Designing a nanobody against a ribonuclease P protein

A phenylalanine projecting from a helix marked the binding site on the target, the ribonuclease P protein component from an unclassified Oleiphilus. Leucines and an isoleucine lay on nearby strands, with lysines around them. All structures and outcomes here were predicted by computation, and none was checked by experiment.

Target sequence: MTETSDKTFPKSIRLLNAKDYSEVFSSVDIKISTQFFLCLARKRHDTNPRLGIIVAKKNVRLAVNRNRVKRLLRESFRHHKQDIPSYDIVLLAKHSSNQAEAEKISKELQYVWRKLKQKAKS

Starting nanobody: QVQLQESGGGLVQAGGSLRLSCVASGRTSDLQLMVWFRQAPGKERKFVAAILGDFTVYAESVKGRFTISRDNAKNTVHLQMNSLKPEDTAVYYCHSFDFELEEDYWGKGTQVTVSS

The two are predicted to dock like this:
């Protein structure tokens, strides 16, 4: 059974606008930095997490590479959603993610989700 | 250790402009996140604008009038404030986080006063 990317990353699990992002930046509860990503998260009072993805042209120049990084992020978030605590999450892709191997990115994202869960319980 | 120092505040007439700067000094790493807050007398500190890498976001009340920008070579972030209104009167604080050291930094603030 095959799903489109729109159906696997619906609006209900995304940060959609500047206000959503500014709410996270105004009160960041959890901060994680890894080789490929910066993660900022703010606790929600809702049942599901939401994800905002920042892949700047300055960090990842080619559109095909930006789309690849975004796809890997969305797939990892969707796959691990039941283990991700209910936070509004901003992930910024660093320049080092530009041509990183997909397997390395996926492993690092698993680490990010695990670290986020760990910090949420503290 | 990192110290944040704001500058560029002052008294200006409504409709005028000011440019605030926040300079990071001391032992520094790549400060990716910078947030400007402001606090009017007797009010809570409120979000104004943020820059994360090159991604920018603004409070609705300042969108279109304020511009945040970064000069990475000088470890400086600027807030260009145009079309100032009396409601913009506040102490403006810069706030940053060093992801490598996992440390938060706050400036001491700079006063902006907009007369009608």
């Amino acid at each position: 059974m095959t799903e489109t990317s729109d159906k696997t990353f619906p609006k209900s699990i995304r940060l959609l606008n500047a206000k959503d992002y500014s709410e996270v930046f105004s009160s960041v509860d959890i901060k994680i930095s890894t080789q490929f990503f910066l993660c900022l998260a703010r606790k929600r009072h809702d049942t599901n997490p939401r994800l905002g993805i920042i892949v700047a042209k300055k960090n990842v120049r080619l559109a095909v590479n930006r789309n690849r990084v975004k796809r890997l992020l969305r797939e990892s978030f969707r796959h691990h959603k039941q283990d991700i605590p209910s936070y509004d999450i901003v992930l910024l892709a660093k320049h080092s993610s530009n041509q990183a191997e997909a397997e390395k990115i996926s492993k690092e994202l698993q680490y990010v989700w695990r670290k986020l869960k760990q910090k949420a319980k503290s | 250790q990192v110290q944040l120092q704001e500058s560029g505040g002052g008294l200006v007439q409504a409709g005028g402009s000011l440019r605030l700067s926040c300079v990071a000094s001391g032992r520094t790493s790549d400060l990716q996140l910078m947030v400007w807050f402001r606090q009017a007398p007797g009010k809570e500190r409120k979000f104004v604008a943020a820059i994360l890498g090159d991604f920018t976001v603004y409070a609705e009340s300042v969108k279109g009038r304020f511009t945040i920008s970064r000069d990475n070579a000088k470890n400086t972030v600027h807030l260009q404030m145009n079309s100032l209104k009396p409601e913009d009167t506040a102490v403006y604080y810069c706030h940053s986080f060093d992801f490598e050291l996992e440390e938060d930094y706050w400036g001491k603030g700079t006063q902006v006063t907009v007369s009608s």

Residues were numbered sequentially along each chain, without an antibody numbering scheme. Initially, the binder's CDR2 residues Ala50, Leu52, Phe55 and Val57 gathered around that phenylalanine, target Phe25. Its framework residues Phe37 and Phe47 rested on the same helix, while CDR1 and CDR3 reached the strands. Each step altered the working design, meaning the best binder so far.

Step 1. Together, p.Asp54Gln, p.Phe97Met and p.Phe99Leu sharply decreased predicted affinity and were discarded. Binder Asp54 had formed a salt bridge with target Lys58, while the two rings had covered target Lys31, Ile32, Ser33, Leu38 and Leu40. The variant could not be placed reliably, and no single substitution could be blamed.

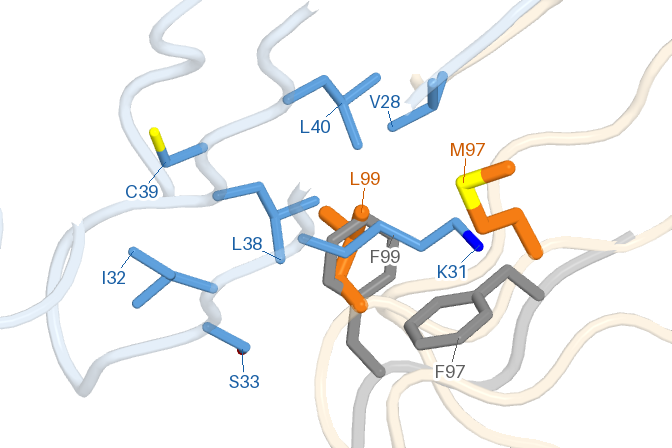
Substitutions p.Phe99Leu and p.Phe97Met are overlaid on the earlier pose near target Lys31, Leu38 and Leu40, with old side chains gray, new ones orange and target residues blue. Dashes in these pictures mark polar contacts in a single prediction; some don't hold up in repeat predictions, and the text doesn't count them.

Step 2. The variant carrying p.Leu52Glu, p.Val57Ser and p.Phe99Tyr was a poorer predicted binder and was dropped. Binder Glu52 traded leucine's contacts with target Phe25 and Leu40 for a salt bridge to target Lys58 and a hydrogen bond to target Asn59. In the shifted pose, binder Ser57 and Tyr99 packed less than their predecessors, and binder Arg70 approached the like-charged target Lys58. The polar gains apparently did not repay these costs.

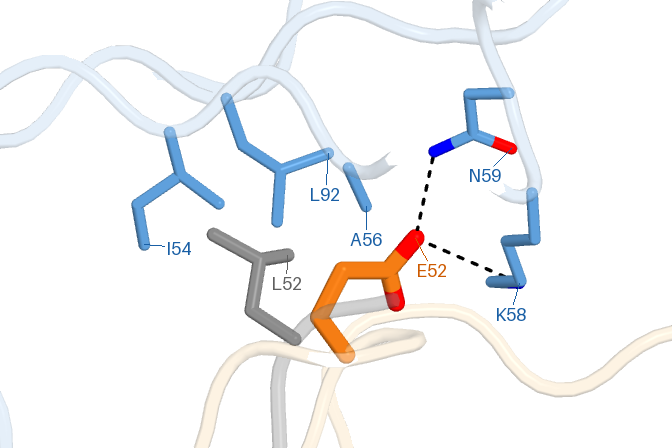
Substitution p.Leu52Glu appears near target Lys58, Asn59 and Leu92, with the old binder overlaid on the new pose.

Step 3. Combining p.Val35Ile, p.Phe55Leu and p.Phe97Asp was predicted to impair binding severely, so the starting design stayed. Binder Phe55 had nestled against target Tyr21, Phe25 and Ile54, a hydrophobic patch that leucine might fill less well. With the ring beside target Lys31 also gone and no dependable pose, the cause remained open.

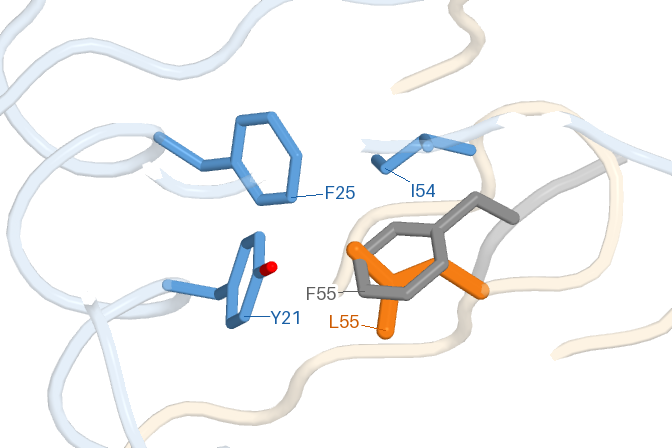
Substitution p.Phe55Leu is shown with target Tyr21, Phe25 and Ile54.

Step 4. With p.Leu33Asp, p.Phe97Tyr and p.Asp104Phe, the design was far inferior by the score and was set aside. No clear binding arrangement emerged. Putting a charge where binder Leu33 had touched target Leu40 may have hurt, as may removing the salt bridge from binder Asp104 to target Lys31.

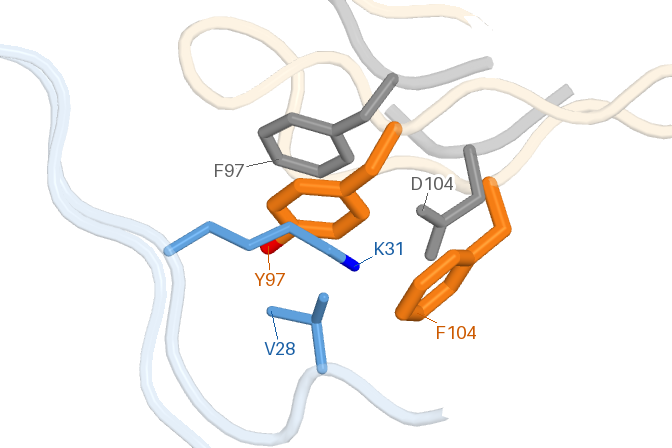
Substitutions p.Asp104Phe and p.Phe97Tyr are overlaid on the earlier pose beside target Val28 and Lys31.

Step 5. On its own, p.Asp54Ser greatly decreased predicted affinity and was rejected. Short, neutral serine could not reproduce the salt bridge to target Lys58, and the pose became uncertain. The aspartate probably mattered through its charge or its influence on the loop's shape.

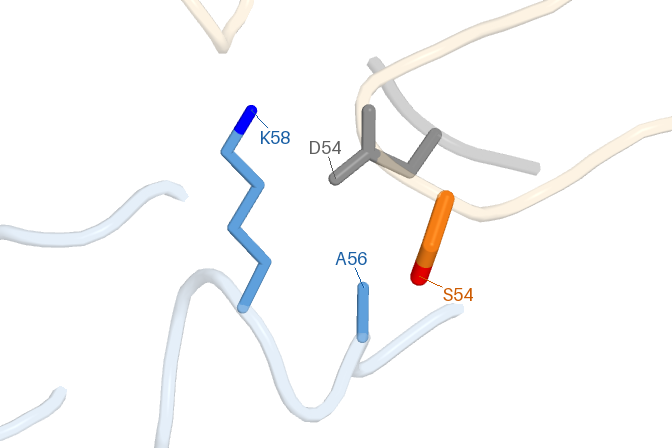
Substitution p.Asp54Ser is shown with target Ala56 and Lys58.

Step 6. A variant with p.Gln32Asp, p.Val35Phe and p.Val57Tyr was predicted to bind more weakly and was not kept. The pose moved, with binder Asp32 pairing with target Lys58 and binder Phe35 meeting target Phe25. Binder Tyr57 lay against target Tyr21, Phe25 and Ile54, while binder Phe55 lost the first two, suggesting that the rings competed for one space.

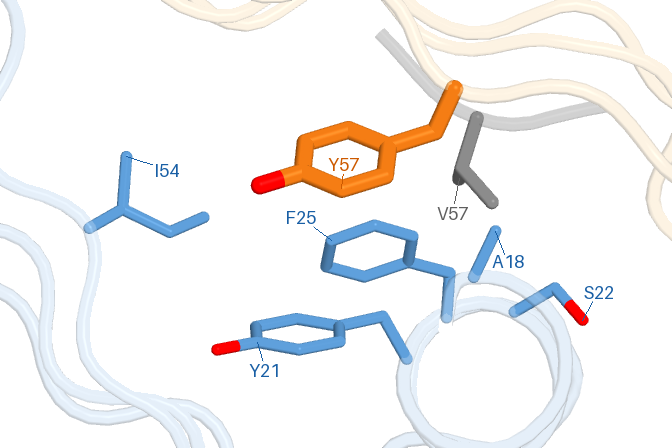
Substitution p.Val57Tyr appears among target Ala18, Tyr21, Ser22, Phe25 and Ile54.

Step 7. The substitution p.Gly53Val increased predicted affinity and entered the working design. Glycine had made no lasting contact, whereas valine reached target Leu92. A small branched side chain plausibly extended the hydrophobic surface of CDR2 without displacing its neighbours.

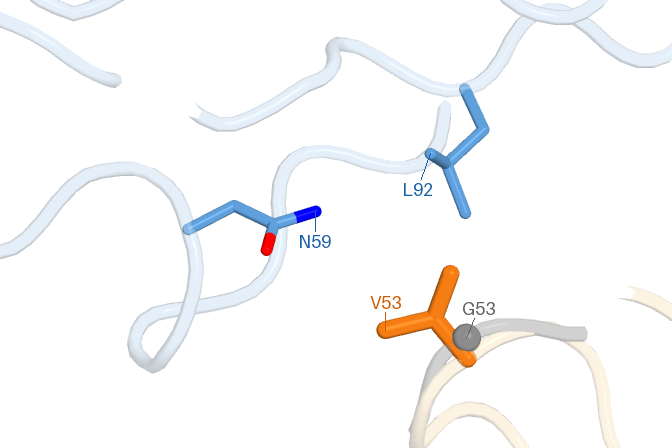
Substitution p.Gly53Val is shown with target Asn59 and Leu92.

Step 8. Introducing p.Ala50Thr gave a much poorer predicted binder, so alanine stayed. Threonine still touched target Phe25, but binder Leu52 lost target Leu40. The space beside the target ring may have been too tight for a larger, partly polar side chain.

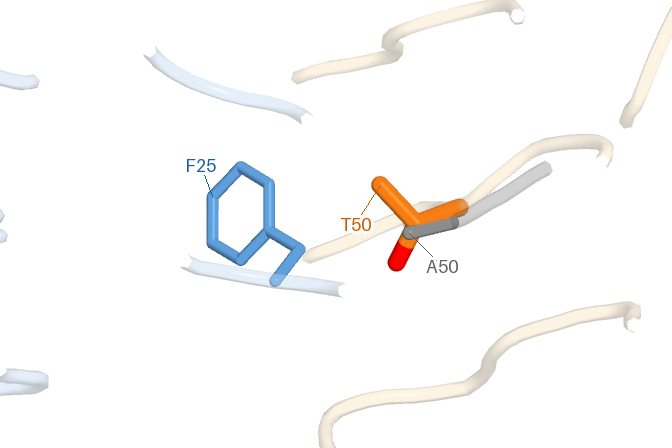
Substitution p.Ala50Thr appears beside target Phe25.

Step 9. Predicted affinity decreased steeply with p.Val57Ala, which was discarded. Alanine retained target Ser22 and Phe25 but fell short of target Ala18, and binder Leu33 lost a contact it had by then made with target Phe25. Valine seemed well sized for this helix, since the serine and tyrosine variants had also lost target Ala18.

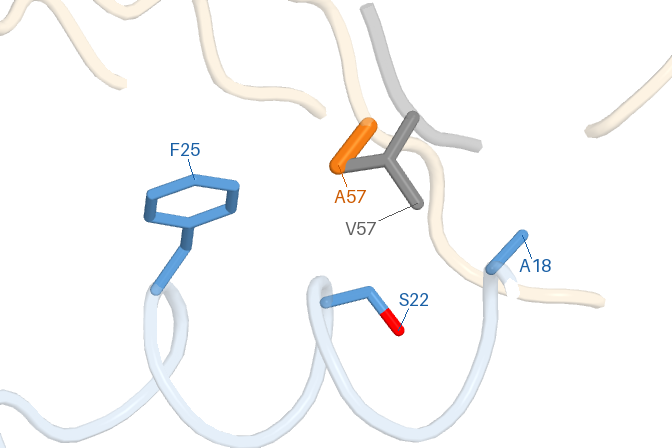
Substitution p.Val57Ala is shown with target Ala18, Ser22 and Phe25.

Step 10. The set p.Phe55Gly, p.Phe97Leu and p.Glu102Leu was predicted to impair binding greatly and was dropped. It removed the binder's Phe55 ring from the hydrophobic patch, shrank the side chain facing target Val28, Lys31 and Leu40, and eliminated a salt bridge to target Lys119. No trustworthy pose remained, and any of these losses could have contributed.

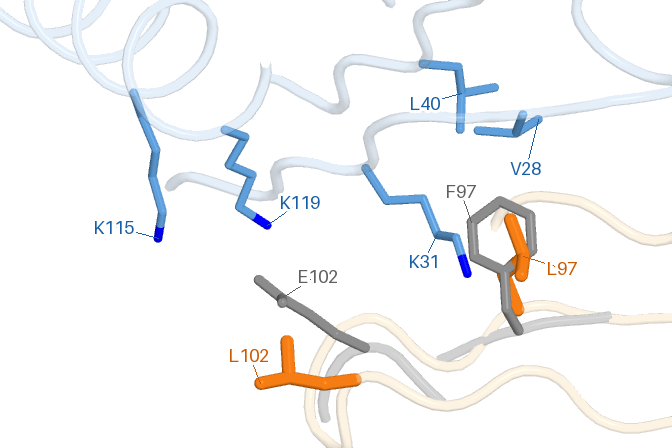
Substitutions p.Phe97Leu and p.Glu102Leu are overlaid on the earlier pose near target Val28, Lys31, Leu40 and Lys119.

Step 11. With p.Met34Asp, p.Phe97Gln and p.Glu100Thr, the variant was superior by the score and became the working design. Binder Gln97 only grazed target Phe25, Val28 and Lys31, and binder positions 34 and 100 had no stable contact before or after. Binder Val53 gained target Lys58, but other packing on the strands was lost, so the contacts did not explain the improvement.

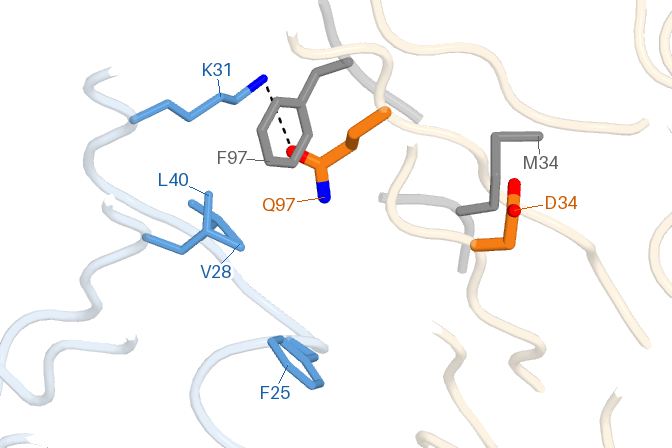
Substitutions p.Phe97Gln and p.Met34Asp are shown with target Phe25, Val28, Lys31 and Leu40.

Step 12. Together, p.Leu33Phe, p.Asp54Asn and p.Phe55Val produced a far poorer predicted binder, which was set aside. Binder Leu33 and Phe55 had both touched target Phe25, and binder Asp54 had rested on target Ala56. Reshaping that packing or losing the charge might explain why no convincing pose was found.

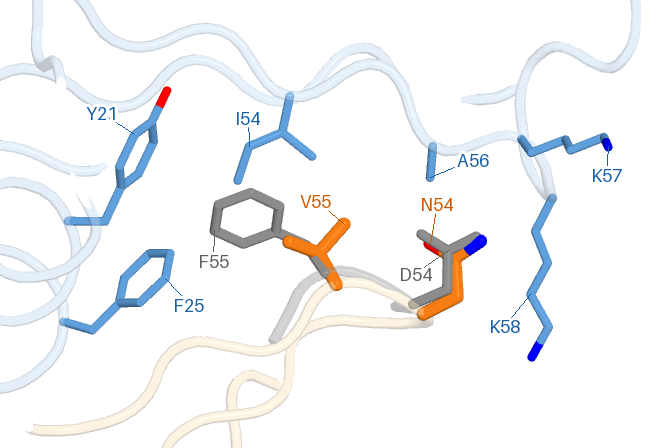
Substitutions p.Phe55Val and p.Asp54Asn are overlaid on the earlier pose near target Tyr21, Phe25, Ile54 and Ala56.

Step 13. The variant with p.Leu31Ile, p.Val57Phe and p.Gln97Leu was predicted to bind much more weakly and was rejected. Binder Ile31 preserved the old contacts, and binder Leu97 leaned on target Val28 and Lys31. However, binder Phe57 met target Tyr21 and Phe25 while binder Phe55 lost both, echoing the apparent competition in step 6.

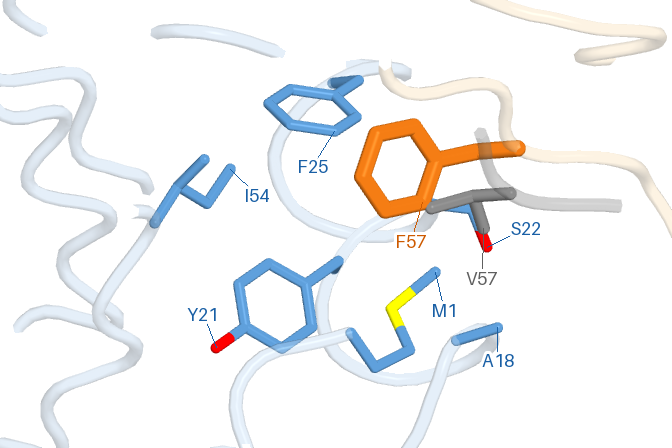
Substitution p.Val57Phe appears among target Ala18, Tyr21, Ser22 and Phe25.

Step 14. Alone, p.Gln97Ile left predicted affinity essentially unchanged, and glutamine stayed. Isoleucine settled against target Val28, which glutamine had only brushed, suggesting that extra hydrophobic contact here offered little.

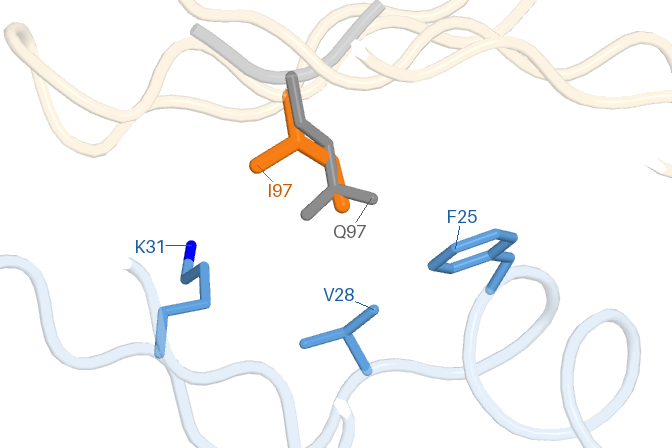
Substitution p.Gln97Ile is shown with target Phe25, Val28 and Lys31.

Step 15. The combination p.Ala50Pro, p.Val53Ile and p.Phe55Tyr was far inferior by the score and was discarded. Binder Pro50 and Tyr55 kept their predecessors' partners, and binder Ile53 touched target Lys58 and Leu92, so the contacts gave no clear explanation. Backbone strain from proline or a poorly accommodated tyrosine hydroxyl was possible.

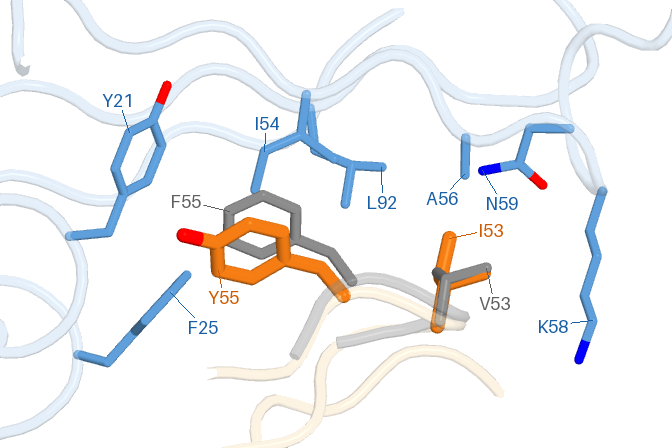
Substitutions p.Phe55Tyr and p.Val53Ile appear with target Tyr21, Phe25, Ile54, Lys58 and Leu92.

Step 16. Applying p.Leu33Glu, p.Leu52Ile, p.Val53Thr and p.Phe55Leu greatly decreased predicted affinity, and none was retained. Binder Leu33, Leu52 and Phe55 had all contacted target Phe25. The variant had no reliable placement, perhaps because a charge and altered shapes disrupted the packing around that ring.

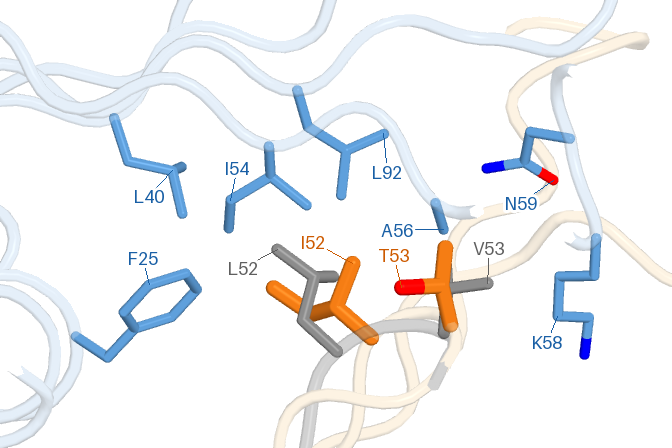
Substitutions p.Leu52Ile and p.Val53Thr are shown with target Phe25, Ala56, Lys58 and Leu92.

Step 17. With p.Leu31Ala, the design was predicted to bind about as tightly as before, and leucine stayed. Alanine kept target Leu38 but lost target Lys94, and binder Val53 lost target Lys58. New backbone hydrogen bonds from binder Asp98 and Leu101 to target Lys31 may have compensated.

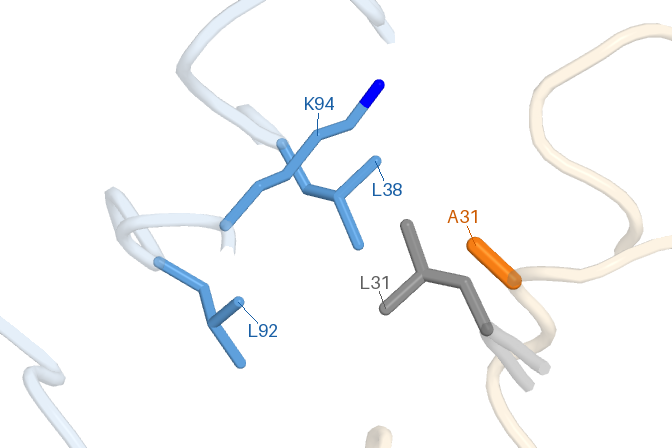
Substitution p.Leu31Ala appears near target Leu38, Leu92 and Lys94.

Step 18. Jointly, p.Gln32Arg, p.Tyr58Phe, p.Leu101Tyr and p.Glu103Gly were predicted to improve binding and joined the working design. Either ring at binder position 58 merely skimmed target Ala18, and the other positions made no persistent contact before or after. Direct contacts did not account for the gain, and no one substitution could be credited.

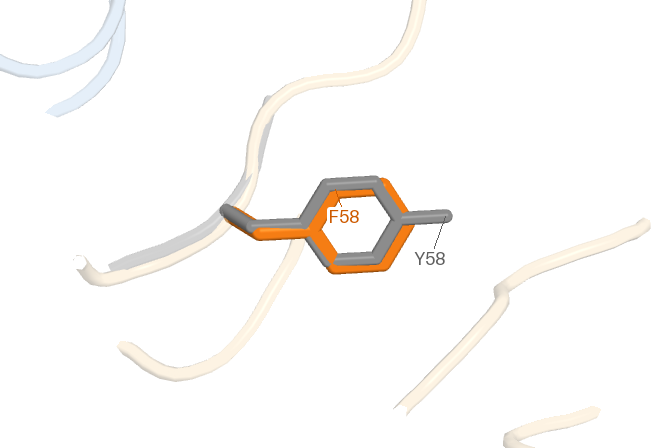
Substitution p.Tyr58Phe is shown with no target residue near enough to draw.

The best design combined the substitutions from steps 7, 11 and 18. It had a confidently modelled interface and was a far better predicted binder than the starting nanobody.

Final nanobody: QVQLQESGGGLVQAGGSLRLSCVASGRTSDLRLDVWFRQAPGKERKFVAAILVDFTVFAESVKGRFTISRDNAKNTVHLQMNSLKPEDTAVYYCHSQDFTYEGDYWGKGTQVTVSS

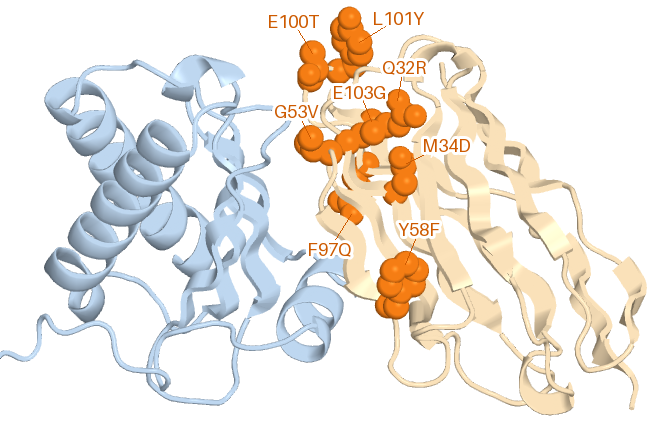
The whole final complex is shown with the target pale blue, the binder pale orange and side chains that differ from the start as orange spheres.

Overall, the predictions favored a closely fitted hydrophobic surface around target Phe25. On the binder, that meant leucines at 33 and 52, a small alanine at 50, phenylalanine at 55 and a compact valine at 57, with framework Phe37 and Phe47 along the helix. Binder Val53, the only gain isolated by a single substitution, extended this surface to target Ala56, Lys58 and Leu92. Aspartate was favored at binder position 54, although its initial salt bridge did not persist.

In CDR3, the favored arrangement put binder Phe99 against target Lys31, Leu38 and Leu40, with binder Gln97 hydrogen bonding to that lysine and binder Asp104 balancing its charge. Binder positions 31 and 97 tolerated alanine and isoleucine, respectively. The predictions argued most directly against threonine at binder position 50, serine at 54 and alanine at 57. Less directly, because these came in combinations, they argued against acids at binder positions 33 and 52, aromatic rings at 57, and replacing Phe55.